# Side-chain preferences at a nanobody interface with plant ATG8

The target is an autophagy-related protein of the ATG8 family from flowering plants. Its site comprises an exposed strand edge, hydrophobic patches on either side, and a neighboring helix rich in basic residues. All interfaces described here come from computer models, and their effects on binding are predicted, not measured.

Target sequence: MMAKTSSFKLEHPLEKRQSEADRIREKYPDRIPVIVEKAERSDIPDIDKKKYLVPADLTVGQFVYVVRKRIKLSAEKAIFIFVKNTLPPTAALMSAIYEENKDEDGFLYMTYSGENTFGLH

Starting nanobody (VHH) sequence: EVQLVESGGGLVQPGGSLRLSCAASGFNFSDGLMYWVRQAPGKGLEWVATITDDNSEKYYVDSVKGRFTISRDNAKKSLYLQMNSLRAEDTAVYYCARLDIQPLRGGWIGPLEKYRGQGTLVTVSS

This is the structural model for those sequences.
Amino acid sequence: MMAKTSSFKLEHPLEKRQSEADRIREKYPDRIPVIVEKAERSDIPDIDKKKYLVPADLTVGQFVYVVRKRIKLSAEKAIFIFVKNTLPPTAALMSAIYEENKDEDGFLYMTYSGENTFGLH
Amino acid sequence: EVQLVESGGGLVQPGGSLRLSCAASGFNFSDGLMYWVRQAPGKGLEWVATITDDNSEKYYVDSVKGRFTISRDNAKKSLYLQMNSLRAEDTAVYYCARLDIQPLRGGWIGPLEKYRGQGTLVTVSS
């Protein structure tokens, strides 16, 4: 049941992650820096790029659409995007999600899955 | 160049209806997320409704559910908002909007850019 450590976090030291988030927030202060990763054991397609700069007033539902397009998911297939193992409301603003859930490195981490029950596989 | 032009606003009584239209040009309309935002006098922008291009999914802010319907006509490159059972609280400038989801810069997707028209005024008053 313990949350898995992000692949991005395993590949990059905290100091480098903090530095990157600080630089990108300075260059684009009106954007939210998001790391998107596939949940383990999901058979949904892999995402080609993990790093996203999204408008602060983008809704979660709008961001799910962005992720669907990047993984080229068929329209009939379901996708769920989680923050800290919880499914956020689709109408919530990404800025609100960020402020409540940002990591110590300054990124927001989100995990996508083809199933609504995080961690059951 | 991306252009979004709203129309259909006006003065209407409470309980009335209006249909807003948005004409789009300068991008591939059928491959994009479209939405409506509104700005009431003296307030910030509020998201109203979103429609996707891939399976016609529609999302609404709670205050308009059951009263507003978002739709799009990809052949006409147009976005619509049917507003029924209008209330005084719906008074606002309504903007048609698009999210650009294609940019890639320096290993990042983004910064994602939002495009917005000049707006059309809806006034709901007795």
């Amino acid at each position: 049941m313990m949350a898995k450590t992000s692949s991005f976090k395993l590949e990059h030291p905290l100091e480098k992650r903090q530095s990157e988030a600080d630089r990108i927030r300075e260059k684009y202060p009106d954007r939210i820096p998001v790391i998107v990763e596939k949940a383990e054991r999901s058979d949904i397609p892999d995402i080609d790029k993990k790093k996203y700069l999204v408008p602060a007033d983008l809704t979660v539902g709008q961001f799910v659409y962005v992720v669907r397009k990047r993984i080229k998911l068929s329209a009939e297939k379901a996708i769920f995007i989680f923050v800290k193992n919880t499914l956020p409301p689709t109408a919530a603003l990404m800025s609100a999600i960020y402020e409540e859930n940002k990591d110590e490195d300054g990124f927001l981490y989100m995990t996508y899955s083809g199933e609504n029950t995080f961690g059951l596989h | 160049e991306v252009q979004l032009v709203e129309s259909g606003g006006g003065l209407v009584q409470p309980g009335g209806s209006l249909r807003l239209s948005c004409a789009a040009s300068g991008f591939n309309f059928s491959d994009g997320l479209m939405y409506w935002v509104r700005q009431a006098p003296g307030k910030g922008l509020e998201w109203v409704a979103t429609i996707t291009d891939d399976n016609s999914e529609k999302y609404y802010v709670d205050s308009v559910k059951g009263r507003f319907t978002i739709s799009r006509d990809n052949a006409k490159k147009s976005l619509y908002l049917q507003m029924n059972s209008l209330r005084a609280e719906d008074t606002a400038v309504y903007y048609c909007a698009r999210l650009d989801i294609q940019p890639l810069r320096g290993g990042w997707i983004g910064p994602l850019e939002k495009y917005r028209g000049q707006g059309t005024l809806v006034t709901v008053s007795s």

Numbering is sequential along each chain, with no antibody scheme applied. In the starting design, the binder's CDR3 loop forms backbone hydrogen bonds with target strand residues K51 and L53, while CDR1 and CDR2 meet the helix around target Y65. Every edit is in the binder, and each candidate is compared with the current lead, initially the starting design.

## 1. Y59W and W108G

Binder Y59 in CDR2 has no steady partner, whereas W108 in CDR3 hydrogen-bonds to target E20 and lies among I24, P33, K51, Y52, L53 and F107. With Y59W and W108G, the candidate ranks lower. Its pose is uncertain. Emptying the tryptophan pocket is the likely cost, although the edits are not tested separately.

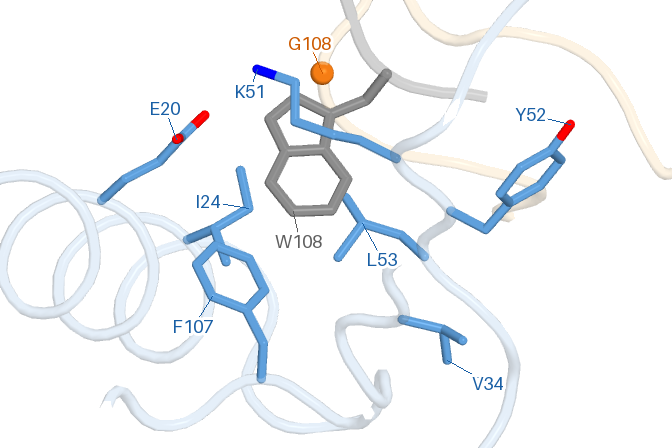
W108G laid onto the earlier pose near target E20, I24 and F107, with the old side chain gray, the new residue orange and target residues blue. Throughout, dashed lines are the polar contacts of just the one model drawn; the text follows the consensus of the predictions, so the two can differ.

## 2. W108V, G110E and K114S

W108V shrinks the pocket residue, G110E replaces a glycine that grazes target L53, and K114S removes a lysine that touches target P55 and pairs with D57. Predicted affinity is about the same, and the starting design stays.

In a shifted pose, binder V108 touches only target K51, and binder S114 keeps the P55 contact. Binder E110 forms salt bridges with target K49 and R70 and backbone bonds with the strand, which may offset the lost contacts.

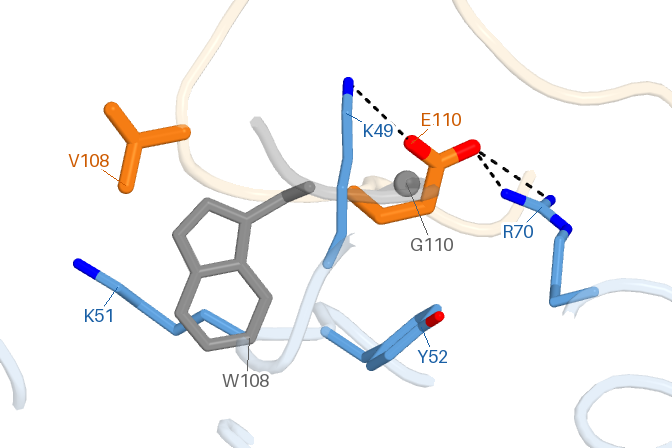
W108V and G110E near target K49, K51, Y52 and R70, with the old binder laid onto the new pose.

## 3. W108G, E113P and K114G

W108G deletes the pocket side chain, while E113P and K114G replace the salt-bridge partners of target R31 and D57, respectively. The result is a large predicted loss. The binder cannot be placed reliably, plausibly because CDR3 gives up its aromatic anchor and its charge pairing together.

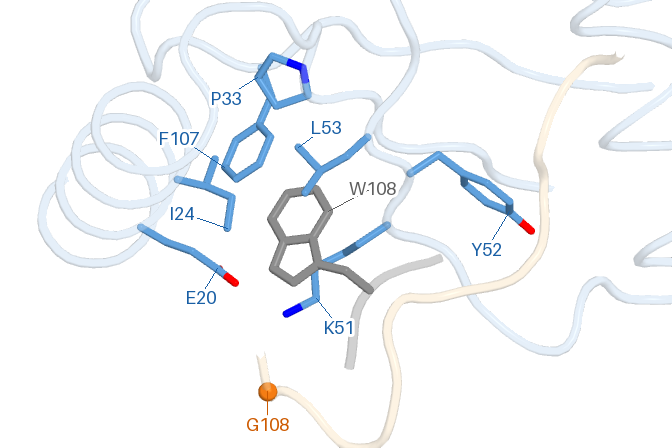
W108G laid onto the earlier pose among target E20, I24, P33 and F107.

## 4. L99D

L99D puts a carboxylate at the base of CDR3, where leucine rests against target P55 and L58. This edit is predicted to impair binding. No dependable pose emerges, but these nonpolar neighbors would probably offer aspartate little compensation for shedding its water.

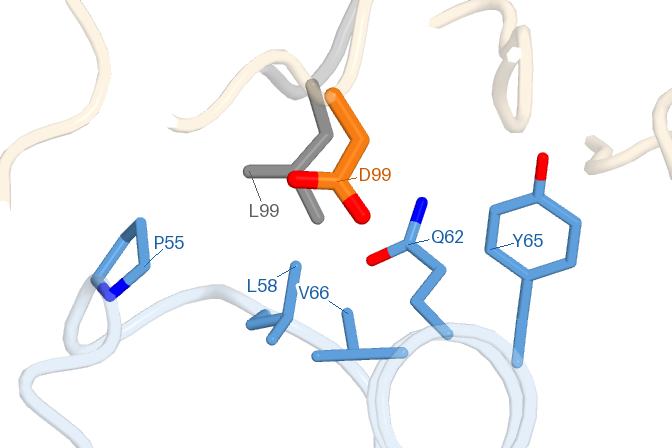
L99D laid onto the earlier pose beside target P55, L58 and Q62.

## 5. L33N, I109V and L112M

L33N alters a CDR1 contact with target Y65. I109V and L112M alter strand-pairing residues, the first touching target K49, Y52 and R70 and the second V54, P55 and V66. Predicted affinity is lower. The new contacts are unresolved, and although poorer hydrophobic fit is plausible, no single edit can be blamed.

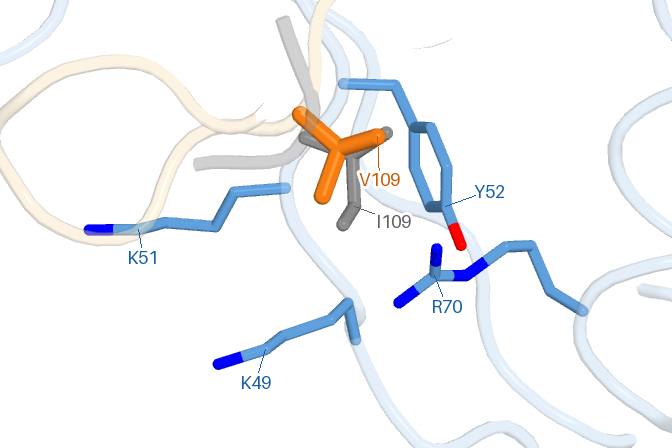
I109V beside target K49, K51, Y52 and R70.

## 6. L112F

L112F enlarges the leucine that contacts target V54, P55 and V66 and bonds through its backbone to R31 and L53. The candidate ranks level with the current lead and is not retained.

Phenylalanine covers much the same surface, suggesting room for a ring. Its backbone bond to target L53 is lost, as is the salt bridge from binder E113, while binder G106 gains a bond to target K51.

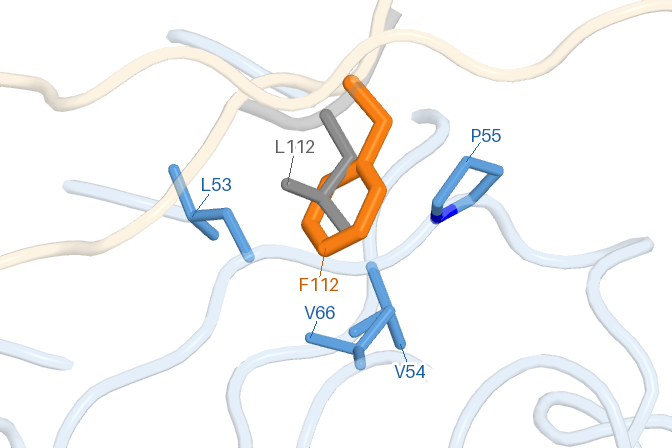
L112F against target L53, V54, P55 and V66.

## 7. D54W

In CDR2, D54W replaces an aspartate that only brushes target A75. Predicted binding is essentially unchanged, so the current lead stands. Tryptophan makes just glancing contact with target R68 and L73, and probably buries too little surface to matter.

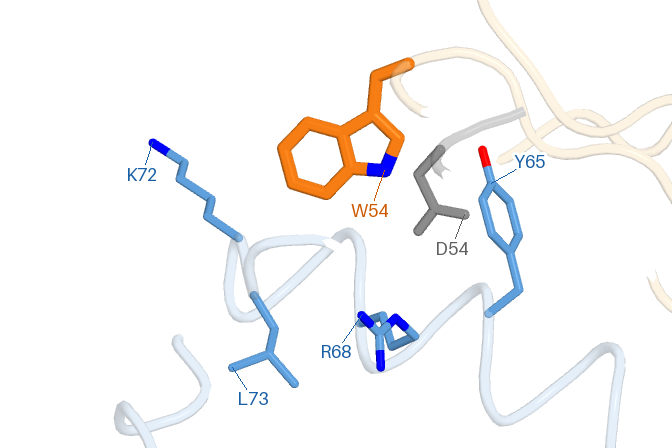
D54W near target Y65, R68, K72 and L73.

## 8. D53W, N55I and W108M

D53W removes a hydrogen bond to target Y65 and a salt bridge with K69. N55I changes a residue without a steady partner, and W108M replaces the pocket tryptophan. This combination ranks far lower. Its geometry is uncertain, but losing the CDR2 charge pair while swapping a broad ring for a flexible chain could weaken separate parts of the interface at once.

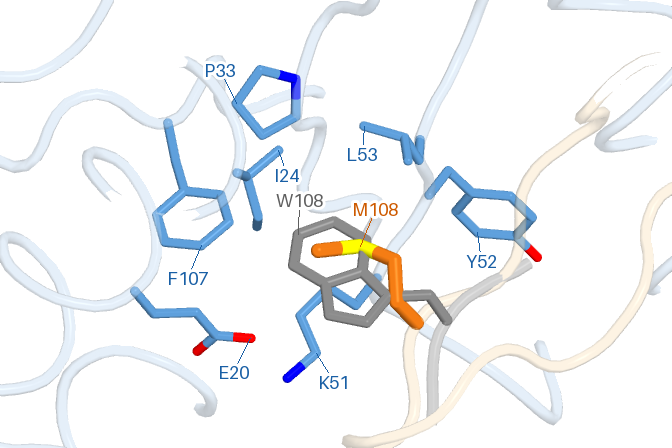
W108M among target E20, I24, P33, L53 and F107.

## 9. G107P

G107P constrains a CDR3 glycine that lightly touches target K51. A predicted loss follows, with no trustworthy pose to explain it. Proline restricts backbone angles and may prevent the loop from seating the adjacent W108.

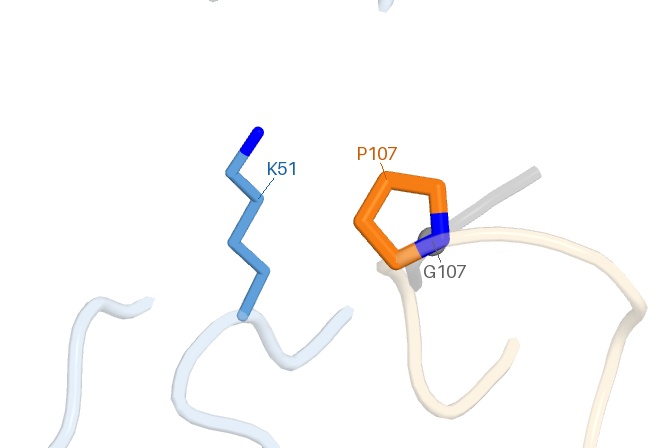
G107P beside target K51.

## 10. P111L

P111L replaces a CDR3 proline lying against target Y28, R31 and L53. The edit is predicted to improve binding, and this candidate becomes the current lead.

Binder L111 contacts target V54 and V66 and takes over the backbone bond to target L53 from binder L112. Binder G106 also gains a bond to target K51. The benefit may come from this rearrangement, which seats position 111 on the hydrophobic patch between strand and helix.

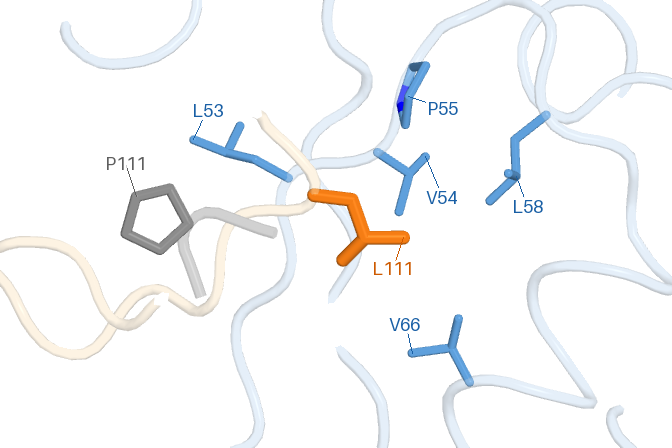
P111L near target L53, V54 and V66, with the old binder laid onto the new pose.

## 11. G107N, W108G and G110D

G107N adds a side chain at the edge of target K49 and K51, G110D adds one beside target L53, and W108G removes the pocket ring. The candidate ranks below the current lead.

All the new residues make only marginal contact, and binder G106 loses its bond to target K51. The vacant pocket is the likeliest cause, with nothing gained nearby to compensate.

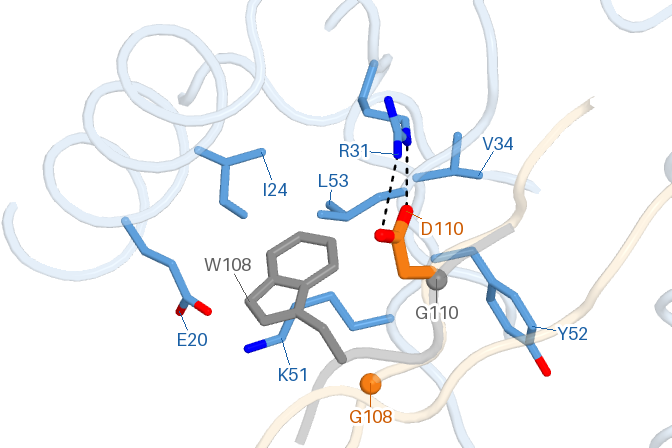
W108G and G110D near target E20, I24, R31 and L53.

## 12. G106R and I109V

G106R changes a glycine whose backbone bonds to target K51, and I109V trims the side chain touching target K49, Y52 and R70. There is no appreciable predicted change, and neither edit is kept.

The backbone bonds persist, which may explain the tolerance. Valine no longer reaches target R70, however, and arginine sits near the like charge of target R23.

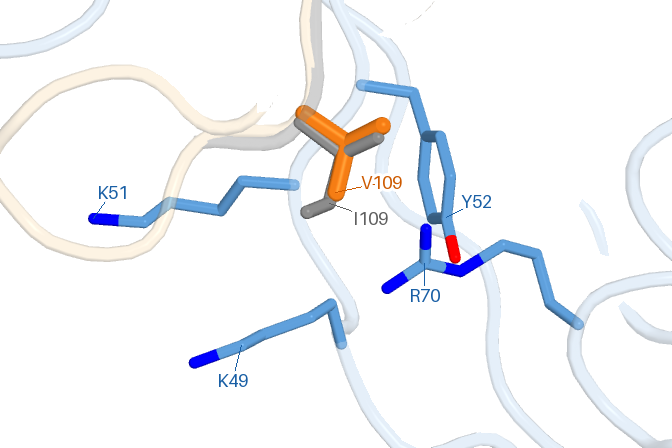
I109V alongside target K49, K51, Y52 and R70.

## 13. G107N and L111I

G107N replaces the glycine skimming target K49 and K51, while L111I reshapes the side chain on target V54 and V66. Predicted affinity holds steady, leaving the current lead in place.

Binder N107 hydrogen-bonds to target K49, and binder I111 extends to target P55, L58 and F63. The contacts do not explain why this broader footprint brings no gain.

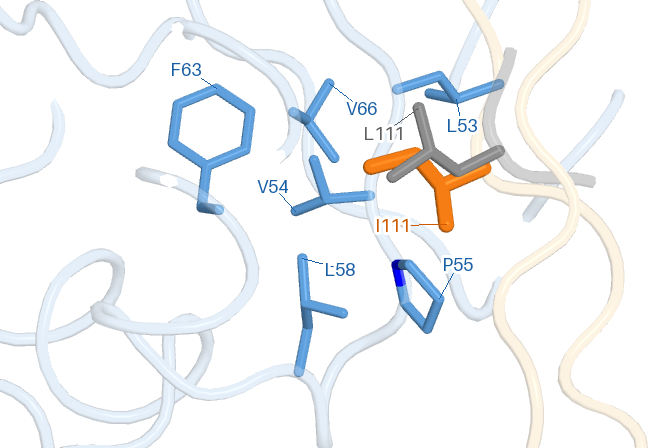
L111I among target V54, P55, L58, F63 and V66.

## 14. G110E and L111P

G110E adds an acid where glycine grazes target L53. L111P restores proline in place of the leucine that touches target V54 and V66 and bonds to L53. The predicted gain is large, and both edits are carried forward.

Binder E110 forms a salt bridge with target R31. Proline lacks the backbone bond but lies on target V54, L58 and V66. Because this candidate differs from the starting design only by G110E, glutamate accounts for its advantage over the start, probably through charge pairing and a reseated loop.

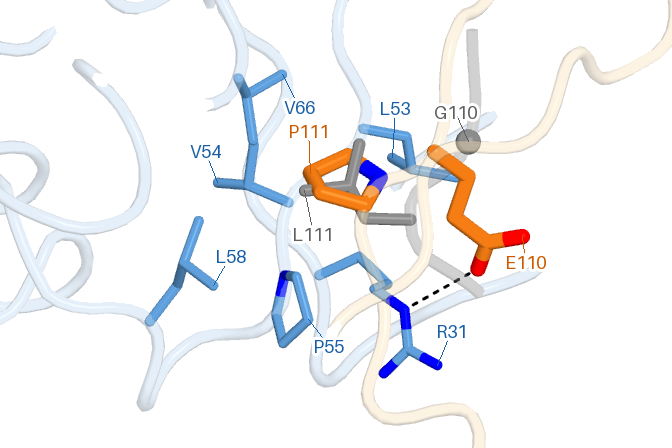
L111P and G110E beside target R31, V54, L58 and V66.

## 15. N55G and I101T

N55G removes a CDR2 side chain with no lasting contact, and I101T puts a smaller, polar residue where isoleucine meets target V66 and K69. The candidate ranks higher and takes over as the current lead.

Binder G55 stays clear of the target, T101 retains only the contact with target V66, and binder P111 now reaches target F63. Easier turning of CDR2 or a better CDR3 fit could contribute, but the contacts do not settle which edit helps.

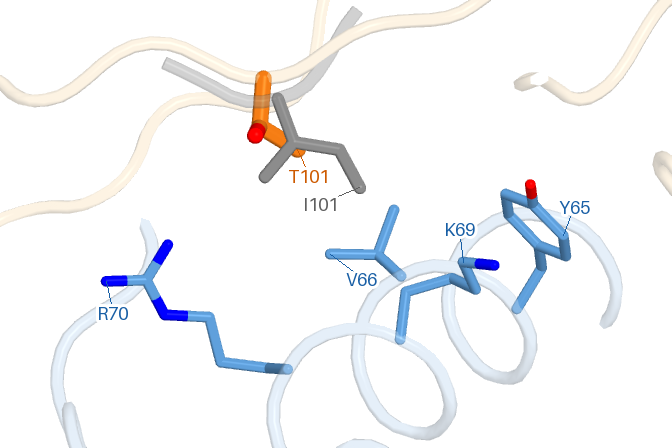
I101T near target Y65, V66, K69 and R70.

## 16. W108V

W108V alone shrinks the residue spanning the pocket lined by target E20, I24, P33 and F107. Predicted affinity is much lower.

The pose shifts, valine touches only target L53, and binder G106 and I109 lose their backbone bonds to target K51. Tryptophan thus appears both to fill the pocket and to align the loop. The same edit is tolerated in candidate 2, perhaps because that sequence supports a different, compensating pose.

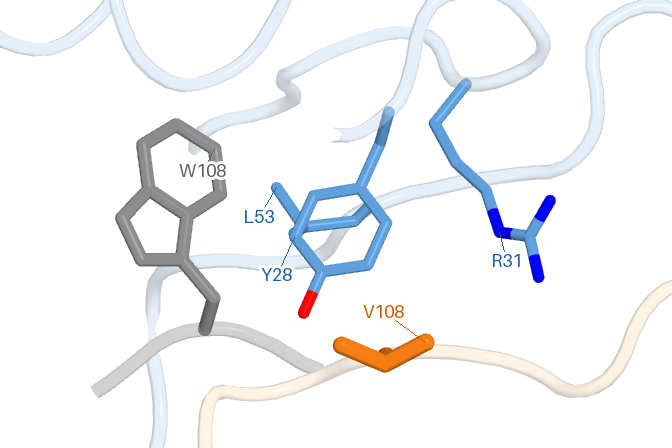
W108V near target Y28, R31 and L53, with the old binder laid onto the new pose.

## 17. T52F, D54I and L112Y

T52F enlarges a CDR2 residue touching target Y65. D54I and L112Y replace residues in faint contact with target A75 and P55, respectively. Together they are predicted to improve binding, and all enter the current lead.

Binder F52 lies against target Y65 and R68, binder I54 meets target A75, and binder Y112 has no stable partner. Added nonpolar contact from CDR2 plausibly outweighs the loss of the hydrogen bond between binder W108 and target E20, although no edit is isolated.

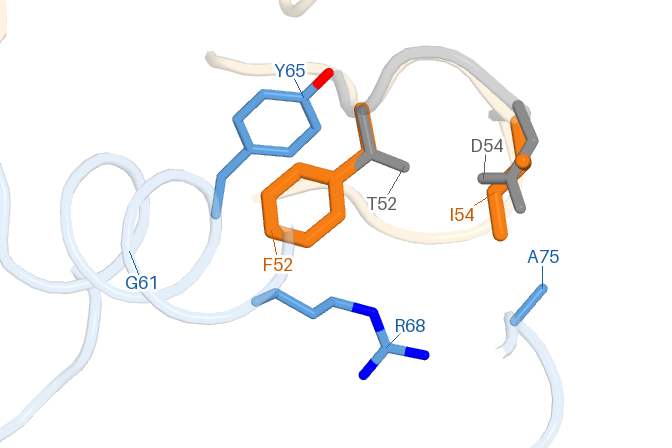
T52F and D54I beside target G61, Y65, R68 and A75.

## 18. F52Y and D53F

F52Y adds a hydroxyl to the ring contacting target Y65 and R68. D53F replaces the aspartate that hydrogen-bonds to target Y65 and pairs with K69. The pair is predicted to impair binding severely and is not kept.

The new tyrosine bonds to the backbone of target G61 and Y65 but leaves R68. Binder F53 touches target Y65 without either polar interaction. Losing the aspartate is a likely cause, consistent with candidate 8, though both cases include other edits.

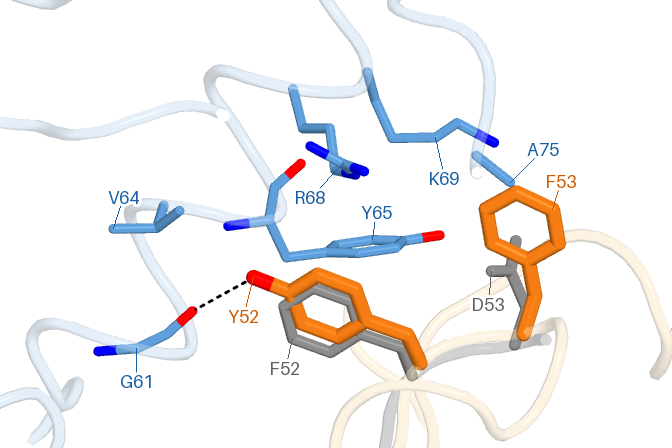
F52Y and D53F near target G61, Y65, R68 and K69.

## The highest-ranked design and what the target favors

Candidate 17 is the best overall and ranks far above the starting design. It carries T52F, D54I, N55G, I101T, G110E and L112Y.

Final sequence: EVQLVESGGGLVQPGGSLRLSCAASGFNFSDGLMYWVRQAPGKGLEWVATIFDIGSEKYYVDSVKGRFTISRDNAKKSLYLQMNSLRAEDTAVYYCARLDTQPLRGGWIEPYEKYRGQGTLVTVSS

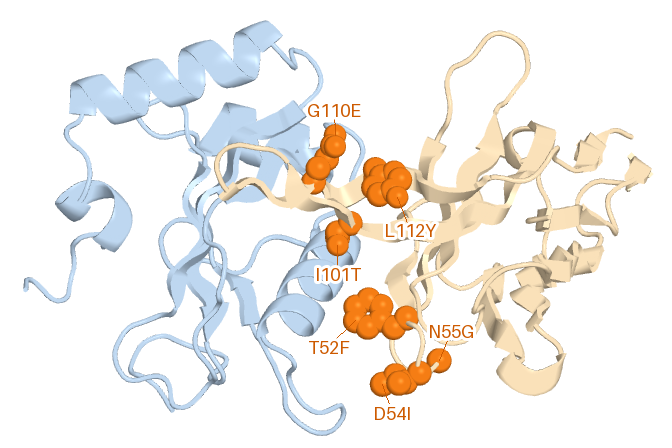
The final complex, with the target pale blue, the binder pale orange and side chains that differ from the start as orange spheres.

The predictions favor a CDR3 that pairs with the backbone of target K51 and L53 and covers the hydrophobic surfaces on both sides. Binder W108 supplies a large aromatic ring for the pocket around target I24, P33 and F107. A branched aliphatic residue at binder 109 lies against target K49 and Y52, and glutamate at binder 110 pairs with target R31. Position 111 suits a nonpolar residue facing target V54 and V66, with proline in the best design.

Along the helix, the favored combination retains binder D53 for target Y65 and K69, flanked by phenylalanine at binder 52 and isoleucine at 54. Binder L99 provides a nonpolar partner for target L58.

The predictions argue against shrinking binder W108, placing an acid at 99 or a proline at 107, and, less directly, exchanging D53 for an aromatic residue. Extra bulk alone, such as tryptophan at 54 or phenylalanine at 112, brings no predicted gain.